# Substitutions in a nanobody against a Vairimorpha checkpoint protein

A tyrosine on one strand of the target, a checkpoint protein from Vairimorpha, lay where the starting nanobody's CDR1 and CDR3 loops came together. The surrounding site mixed leucines and other tyrosines with charged side chains.

Target sequence: MIVELKNKNIFMSILSIFKNKDKINLSINKDSMLLESIALQKYYINIPNTIFNTSESCNKFTINPKYLYDALILLDTNNFEVNIDQVKVYTSISYIKIPFTLSIHHQYEEILDIYTKFVVTNKVISIFSNMTGLVKYEIEDTKLFIRKIGKEAIEEIEIKKLSFIETGELSFCCSNEWTDIVHPILNFVDNVLFLFSANVLCLQFLFKNEEKIYFEIQVPRSLIE

Starting nanobody: QVQLVESGGGSAQPGGSLRLSCAVSGSSRMPLNFGWFRQAPGKQRELVARIRMSNDEPNYADSVKGRFTISRDNGWNTVYLQSNSLKPEDSAVYYCNVELYKFALGKAEDYWGQGTQVTVSS

Predicted structure:
Amino acid sequence: MIVELKNKNIFMSILSIFKNKDKINLSINKDSMLLESIALQKYYINIPNTIFNTSESCNKFTINPKYLYDALILLDTNNFEVNIDQVKVYTSISYIKIPFTLSIHHQYEEILDIYTKFVVTNKVISIFSNMTGLVKYEIEDTKLFIRKIGKEAIEEIEIKKLSFIETGELSFCCSNEWTDIVHPILNFVDNVLFLFSANVLCLQFLFKNEEKIYFEIQVPRSLIE
Amino acid sequence: QVQLVESGGGSAQPGGSLRLSCAVSGSSRMPLNFGWFRQAPGKQRELVARIRMSNDEPNYADSVKGRFTISRDNGWNTVYLQSNSLKPEDSAVYYCNVELYKFALGKAEDYWGQGTQVTVSS
Repeated sequence: MIVELKNKNIFMSILSIFKNKDKINLSINKDSMLLESIALQKYYINIPNTIFNTSESCNKFTINPKYLYDALILLDTNNFEVNIDQVKVYTSISYIKIPFTLSIHHQYEEILDIYTKFVVTNKVISIFSNMTGLVKYEIEDTKLFIRKIGKEAIEEIEIKKLSFIETGELSFCCSNEWTDIVHPILNFVDNVLFLFSANVLCLQFLFKNEEKIYFEIQVPRSLIE
Repeated sequence: QVQLVESGGGSAQPGGSLRLSCAVSGSSRMPLNFGWFRQAPGKQRELVARIRMSNDEPNYADSVKGRFTISRDNGWNTVYLQSNSLKPEDSAVYYCNVELYKFALGKAEDYWGQGTQVTVSS
């Protein structure tokens, strides 16, 4: 199975989200490619066939994304081959083989029972990236506060003009790790939808110029309250 | 379950105005496209206007450009169609449409309202 990258730039930016993950799942057909990182925080990206081309389909496979990223840079190629047990990135004189790793069985579950949702701009997300570790999302008087949970000081960001879709009380602790991870793609995204359920913050990103790139992150509530 | 609720249809005189409204419920997904289609008797359903979520840019059919204005609420739950300078040829059933991506299906799906009749007398 040959995969040709039509837009290597955006594909490499997407892949770089995962470069510090041990493994990702890939599913590829002629219509789309799905990338999944299944850990405590769950990342899902669907990539349309405007970004790549293939004539075949493959079963889900698992690889180390850093090796794919590095191989595509090192060999300066737009093409890779998916075989029975490996991905092969190659030129006319050299190649890098990336073996499949053990797959984790996983089925996407849509987060329902949303009690609060709102839209945040990419500029505001960039401000969040300075708040590492555990944070608390709170709504007070129709204003969103993001507060760093720590012993020495309280750091907070107030967002005064929030586009609420559905409002409710909000007090939700979680890891802010995702803000650093998504930095490579923020220039392609204007708005991010935040959806809070009882136990999960769901984040939905829609790319500006690639309207069929669908990106979702599921961030579990922290048990520290 | 995804539900689209349309309102604001009815009768108008030529040169009149109507404001259509559509509210989406029963989904946690950000809409990809949100808009209006119409179907006159014996004709195919055609796009009237839509907004893309990716760039917040409205698109219009040539037949309504300059007369119809699509807008949305700040939360992207409701889309509006302000229909001005109505003509008899604008008479149709108007359908709200939203396109939602479903990861479980690996594809985007269209969802439709029940339709609301717009009738412009001759």

All structures and binding effects here were computed, and only experiments could confirm them. Numbering is sequential along each chain and follows no antibody scheme.

That tyrosine, Y214, touched binder L32, Y101 and F103. Nearby, binder R29, E99 and K102 formed salt bridges with target E216, K212 and E110, respectively. Each design was made from the parent, meaning the best design up to that point, and compared with it.

## M53R/S54H/Y101T/K102W

Predicted affinity fell with M53R/S54H/Y101T/K102W, so the parent stayed. Binder M53 and S54 had rested against target L206, Y101 had engaged target N46 and Y214, and K102 had paired with target E110. The new design could not be placed reliably, leaving its contacts unknown and no single substitution to blame.

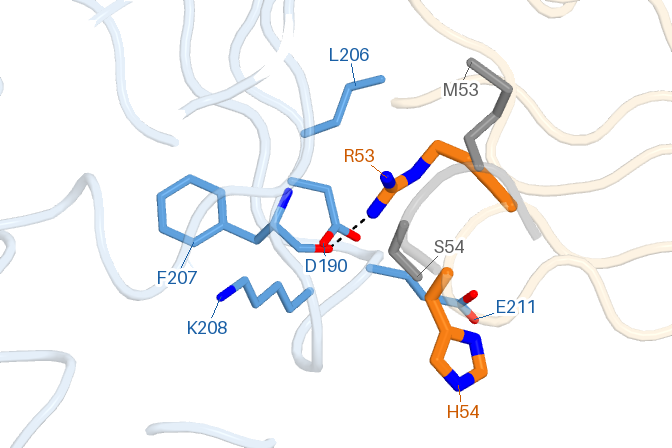
S54H and M53R near target D190, L206, F207, K208 and E211, with old side chains gray, new ones orange and target residues blue. The close-ups each come from a single predicted structure, whose polar contacts are dashed; the description keeps to bonds found in a majority of the models.

## F103M

F103M left predicted affinity about level and was not kept. Methionine preserved the phenylalanine's packing against target Y44, Y108 and Y214, but not L34 or E216. This patch apparently accepted a hydrophobic side chain without an aromatic ring.

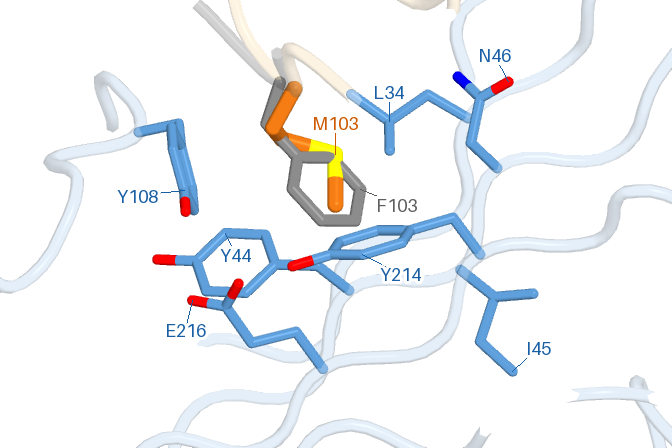
F103M among target L34, Y44, Y108, Y214 and E216.

## R52K

By the model, R52K was about as likely to bind as the parent, which remained in place. Neither arginine nor lysine held a steady contact with the target, and the exchange conserved the positive charge.

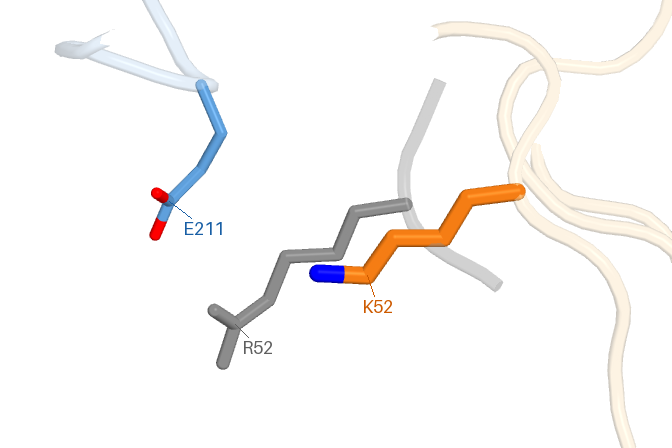
R52K beside target E211.

## M53Y

With M53Y, predicted affinity hardly moved, and methionine was retained. Both side chains leaned on target L206, so the larger ring seemed to add little.

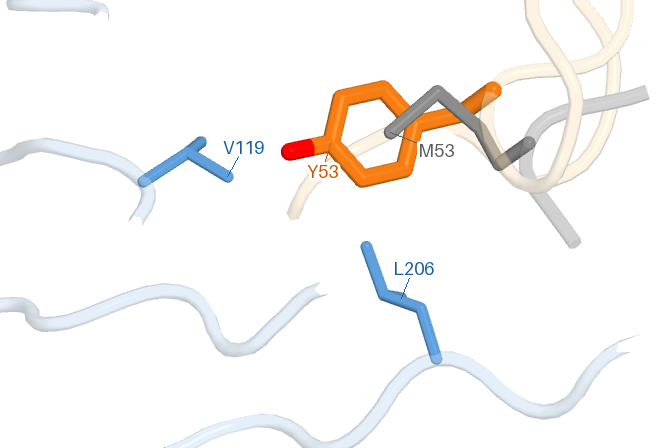
M53Y with target V119 and L206.

## G106Q

Predicted affinity rose sharply with G106Q, which became the parent. Glycine in CDR3 had only grazed target S32. Glutamine hydrogen-bonded to that serine and to the backbone of target S27 and S32, and lay against target L34. Its amide can both donate and accept hydrogen bonds, which probably suited these polar groups.

The whole nanobody also shifted. Binder S27 and S28 gained hydrogen bonds to target E110, while binder M30 and M53 left target L193 and L206, so the benefit may not have been purely local.

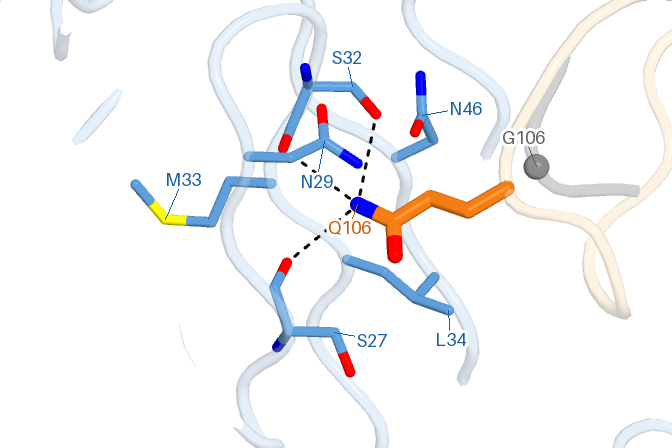
G106Q with target S27, N29, S32, L34 and N46.

## N33Y

N33Y raised predicted affinity and was carried forward. Asparagine at this CDR1 position had no steady partner, and tyrosine only brushed target E211. So faint a contact did not explain the gain.

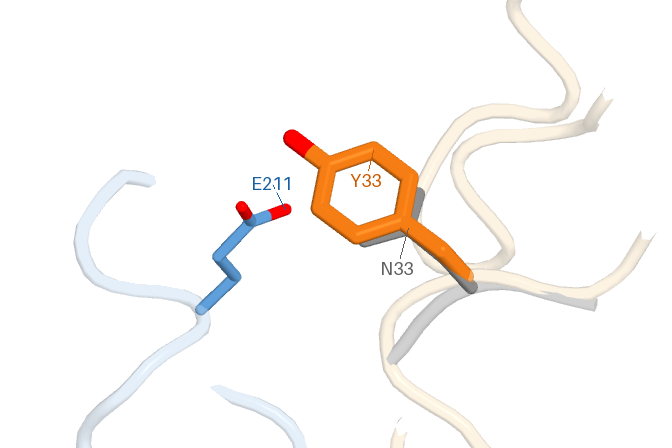
N33Y next to target E211.

## S28N

S28N made the nanobody less likely to bind, by the model, and was dropped. Serine had hydrogen-bonded to target E110 through both side chain and backbone. Asparagine kept the bonds to target I111 and Q204 and reached I114, but lost those to E110. A compact hydroxyl probably fitted that carboxylate better than a longer amide.

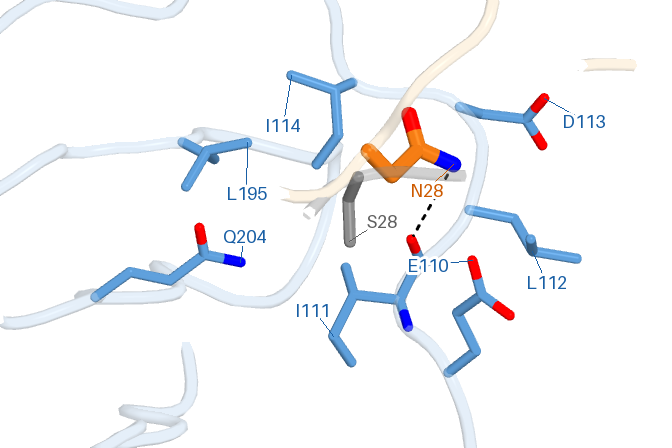
S28N near target E110, I111, I114 and Q204.

## R52Y/S54G/Y101P/F103I

Together, R52Y/S54G/Y101P/F103I raised predicted affinity and gave a new parent with a shifted pose. In CDR2, R52 had by now formed a salt bridge with target E211. Tyrosine instead lay against target L206, K208 and E211 and hydrogen-bonded to the backbone of F207 and K212. Binder G54 gave up the serine's bond to target E211.

In CDR3, P101 still touched target Y214 but lost N46, while I103 held target L34, Y44, Y108 and Y214 and released I45 and E216. Binder R29 switched its salt bridge from target E216 to E110, and binder K102 lost its own. The broad reach of Y52 may have helped, but no substitution could be credited alone.

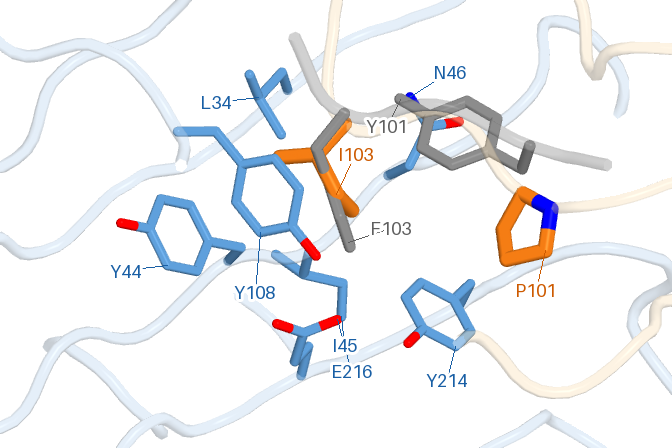
F103I and Y101P with target L34, Y44, N46, Y108 and Y214.

## E57P

Predicted affinity fell steeply with E57P, which was discarded. Neither residue made steady contact with the target, yet binder Y52 lost its hold on target L206 and F207, and binder D56 came near the like-charged target E210. Proline restricts the backbone and may have reshaped CDR2.

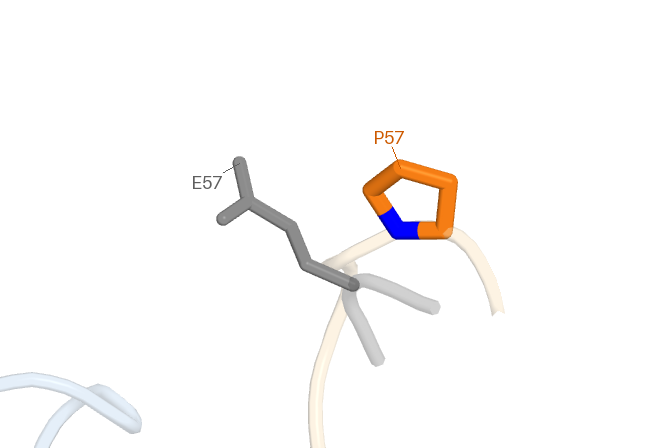
E57P, with no target residue close enough to draw.

## P31D

The P31D design was far less likely to bind, by the model, and the parent stood. Proline had scarcely reached target L206, whereas aspartate lay against target Y214. Binder M30 and L32 both lost target L206, and binder R29 lost its salt bridge to target E110. The proline may have braced CDR1, and a charge beside a hydrophobic surface may have added a cost.

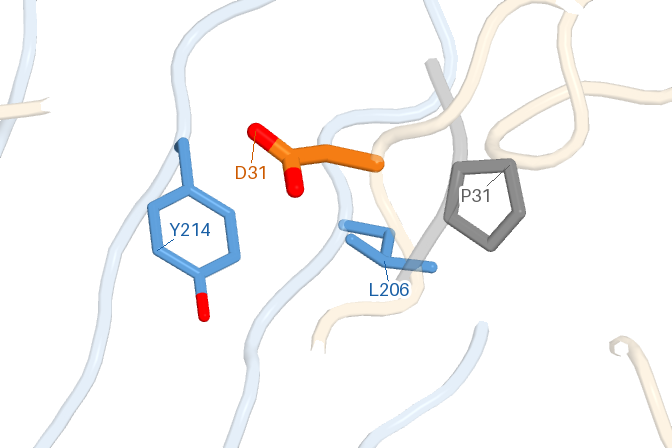
P31D near target L206 and Y214.

## F34M

F34M made little difference to predicted affinity and was not adopted. Neither side chain steadily touched the target. Elsewhere, binder W76 gained packing against target L193, while binder N77 lost a hydrogen bond to target K117.

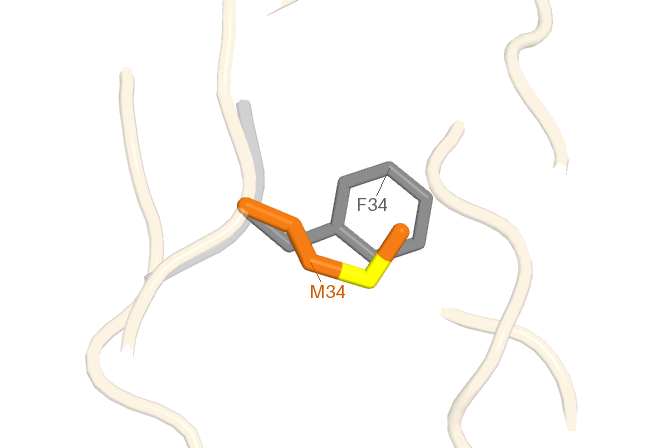
F34M, with no target residue within drawing distance.

## Y52R/I103F/L105A/Q106G

A large fall in predicted affinity followed Y52R/I103F/L105A/Q106G, and none was kept. Binder R52 found a salt bridge with target D190 but lost the tyrosine's packing, and F103 traded target L34 and Y44 for F215 and E216. Binder L105 had rested on target S27 and I28, whereas alanine only skimmed the surface.

Binder Q106 was by now making only faint contact, and glycine supplied a backbone bond to target S32. The loss therefore could not simply be assigned to removing the glutamine.

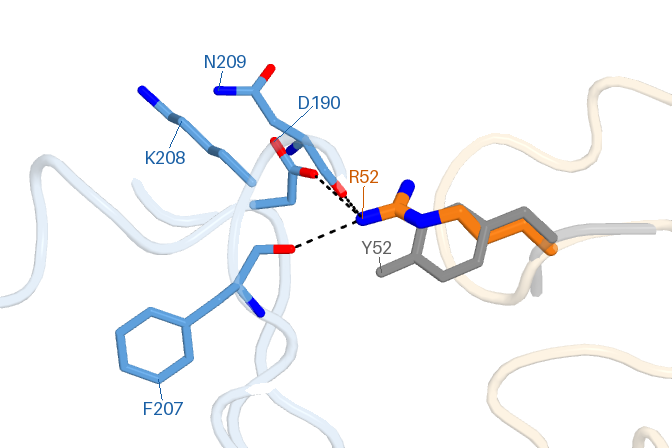
Y52R near target D190, F207, K208 and N209, with the old binder laid onto the new pose.

## R29F

Predicted affinity held roughly steady with R29F, and arginine stayed. Phenylalanine gave up the salt bridge and backbone bond to target E110 but still lay against it, adding target Y108 and Y214. Aromatic packing plausibly made up for the lost charge pair.

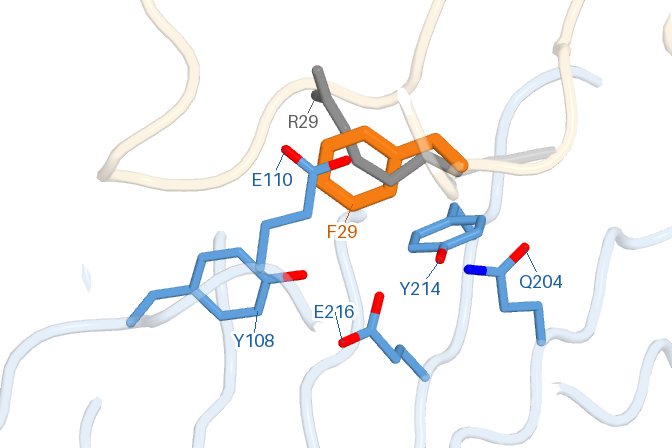
R29F among target Y108, E110, Q204, Y214 and E216.

## S28T/Y33S/Y52W/L105P

S28T/Y33S/Y52W/L105P lowered predicted affinity and was set aside. Binder T28 preserved the serine's hydrogen bonds. Binder Y33 had come to hydrogen-bond with target E211 and rest against K212, and serine did neither. Binder W52 kept target L206 but moved its hydrogen bonds to the backbone of target K208 and N209, while P105 lost target I28. The shorter side chains at 33 and 105 were plausible causes, though neither was isolated.

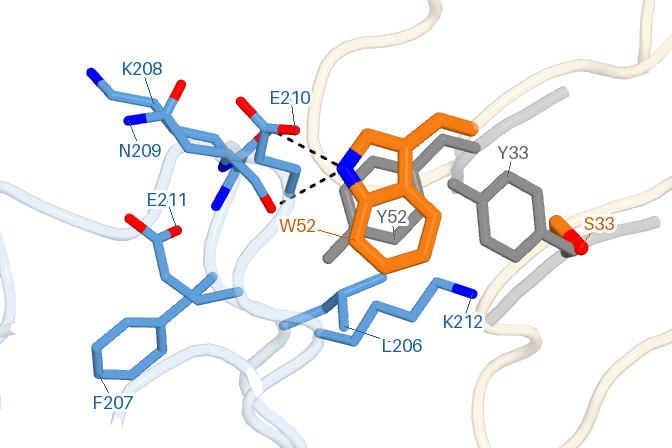
Y52W and Y33S beside the target stretch from L206 to K212.

## L105H

By the model, L105H left binding about as likely, so leucine remained. Histidine lost the packing against target S27 and I28 and the backbone bond to target N29. Those contacts may have mattered little, or been offset as binder W76 reached target L193.

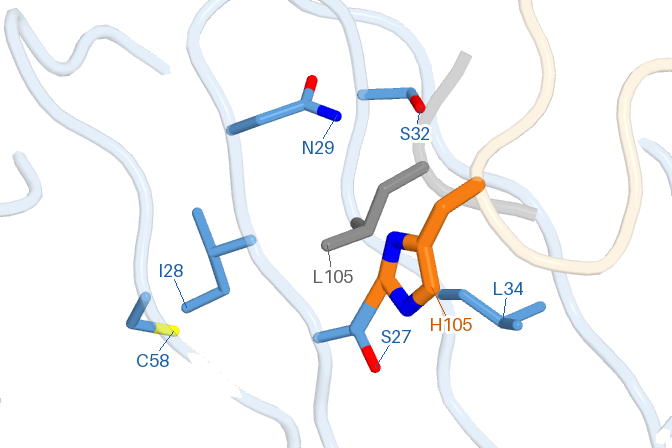
L105H with target S27, I28, N29, S32 and L34.

## Y33D

Y33D left predicted affinity essentially unchanged and was not carried forward. Aspartate replaced the tyrosine's hydrogen bond to target E211 and packing against target K212 with a salt bridge to that lysine. Lysine offers both a hydrocarbon stem and a charged tip, which may explain why such different partners served equally.

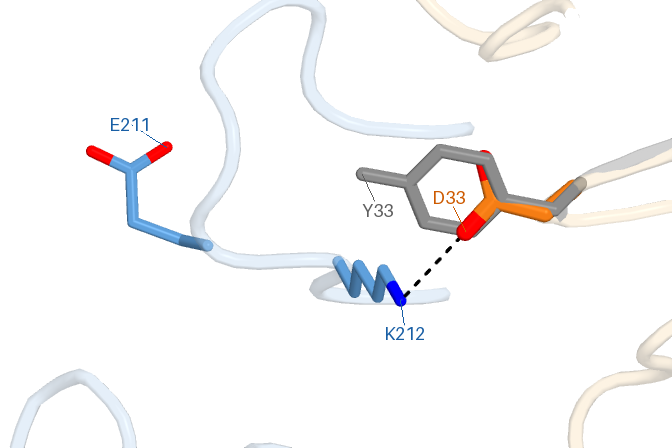
Y33D next to target E211 and K212.

## S27T/S28G/L32E/I103T

Predicted affinity fell with S27T/S28G/L32E/I103T, and the parent was retained. Binder T27 kept its bond to target E110, but G28 lost the serine's side-chain bonds to target E110 and I111. Binder E32 still touched target L206 and K212, now placing a charge beside the leucine, and T103 lost target L34 and Y44. Both the missing hydroxyl at 28 and the added polarity at hydrophobic contacts could have contributed.

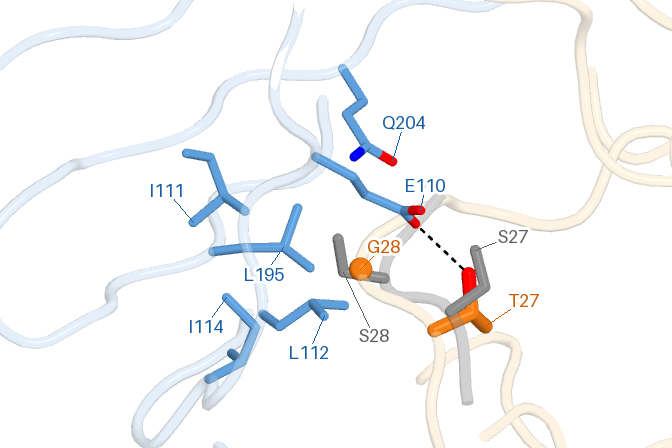
S28G and S27T near target E110, I111, I114 and Q204.

## The resulting nanobody

The best design carried N33Y/R52Y/S54G/Y101P/F103I/G106Q, and its predicted affinity was far above that of the starting nanobody.

Final sequence: QVQLVESGGGSAQPGGSLRLSCAVSGSSRMPLYFGWFRQAPGKQRELVARIYMGNDEPNYADSVKGRFTISRDNGWNTVYLQSNSLKPEDSAVYYCNVELPKIALQKAEDYWGQGTQVTVSS

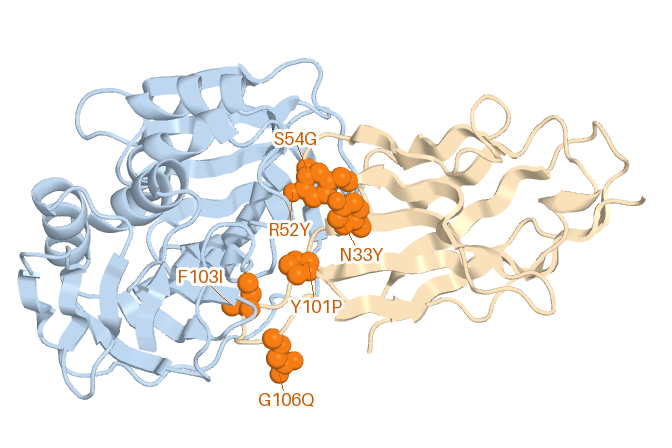
The whole final complex, with the target pale blue, the binder pale orange and side chains that differ from the start as orange spheres.

## What this target wants from a binder

In CDR1, the predictions favored small hydroxyl side chains at 27 and 28 facing target E110, with hydrophobic M30 and L32 against target L206. Binder position 29 accepted arginine or phenylalanine, and 33 accepted tyrosine or aspartate beside target K212.

The favored CDR2 placed Y52 along target L206 to K212. In CDR3, P101 and a hydrophobic residue at 103 covered the patch around target Y214, although the final residues at these three positions arrived together. Glutamine at 106 gave the largest predicted gain from a single substitution, even though its contacts later faded.

The predictions argued against asparagine at binder position 28, aspartate at 31 and proline at 57, and less directly against polar replacements at 32 and 103. Binder P31 and E57 appeared worth preserving despite hardly meeting the target, probably because the loops' contacts depended on their shape.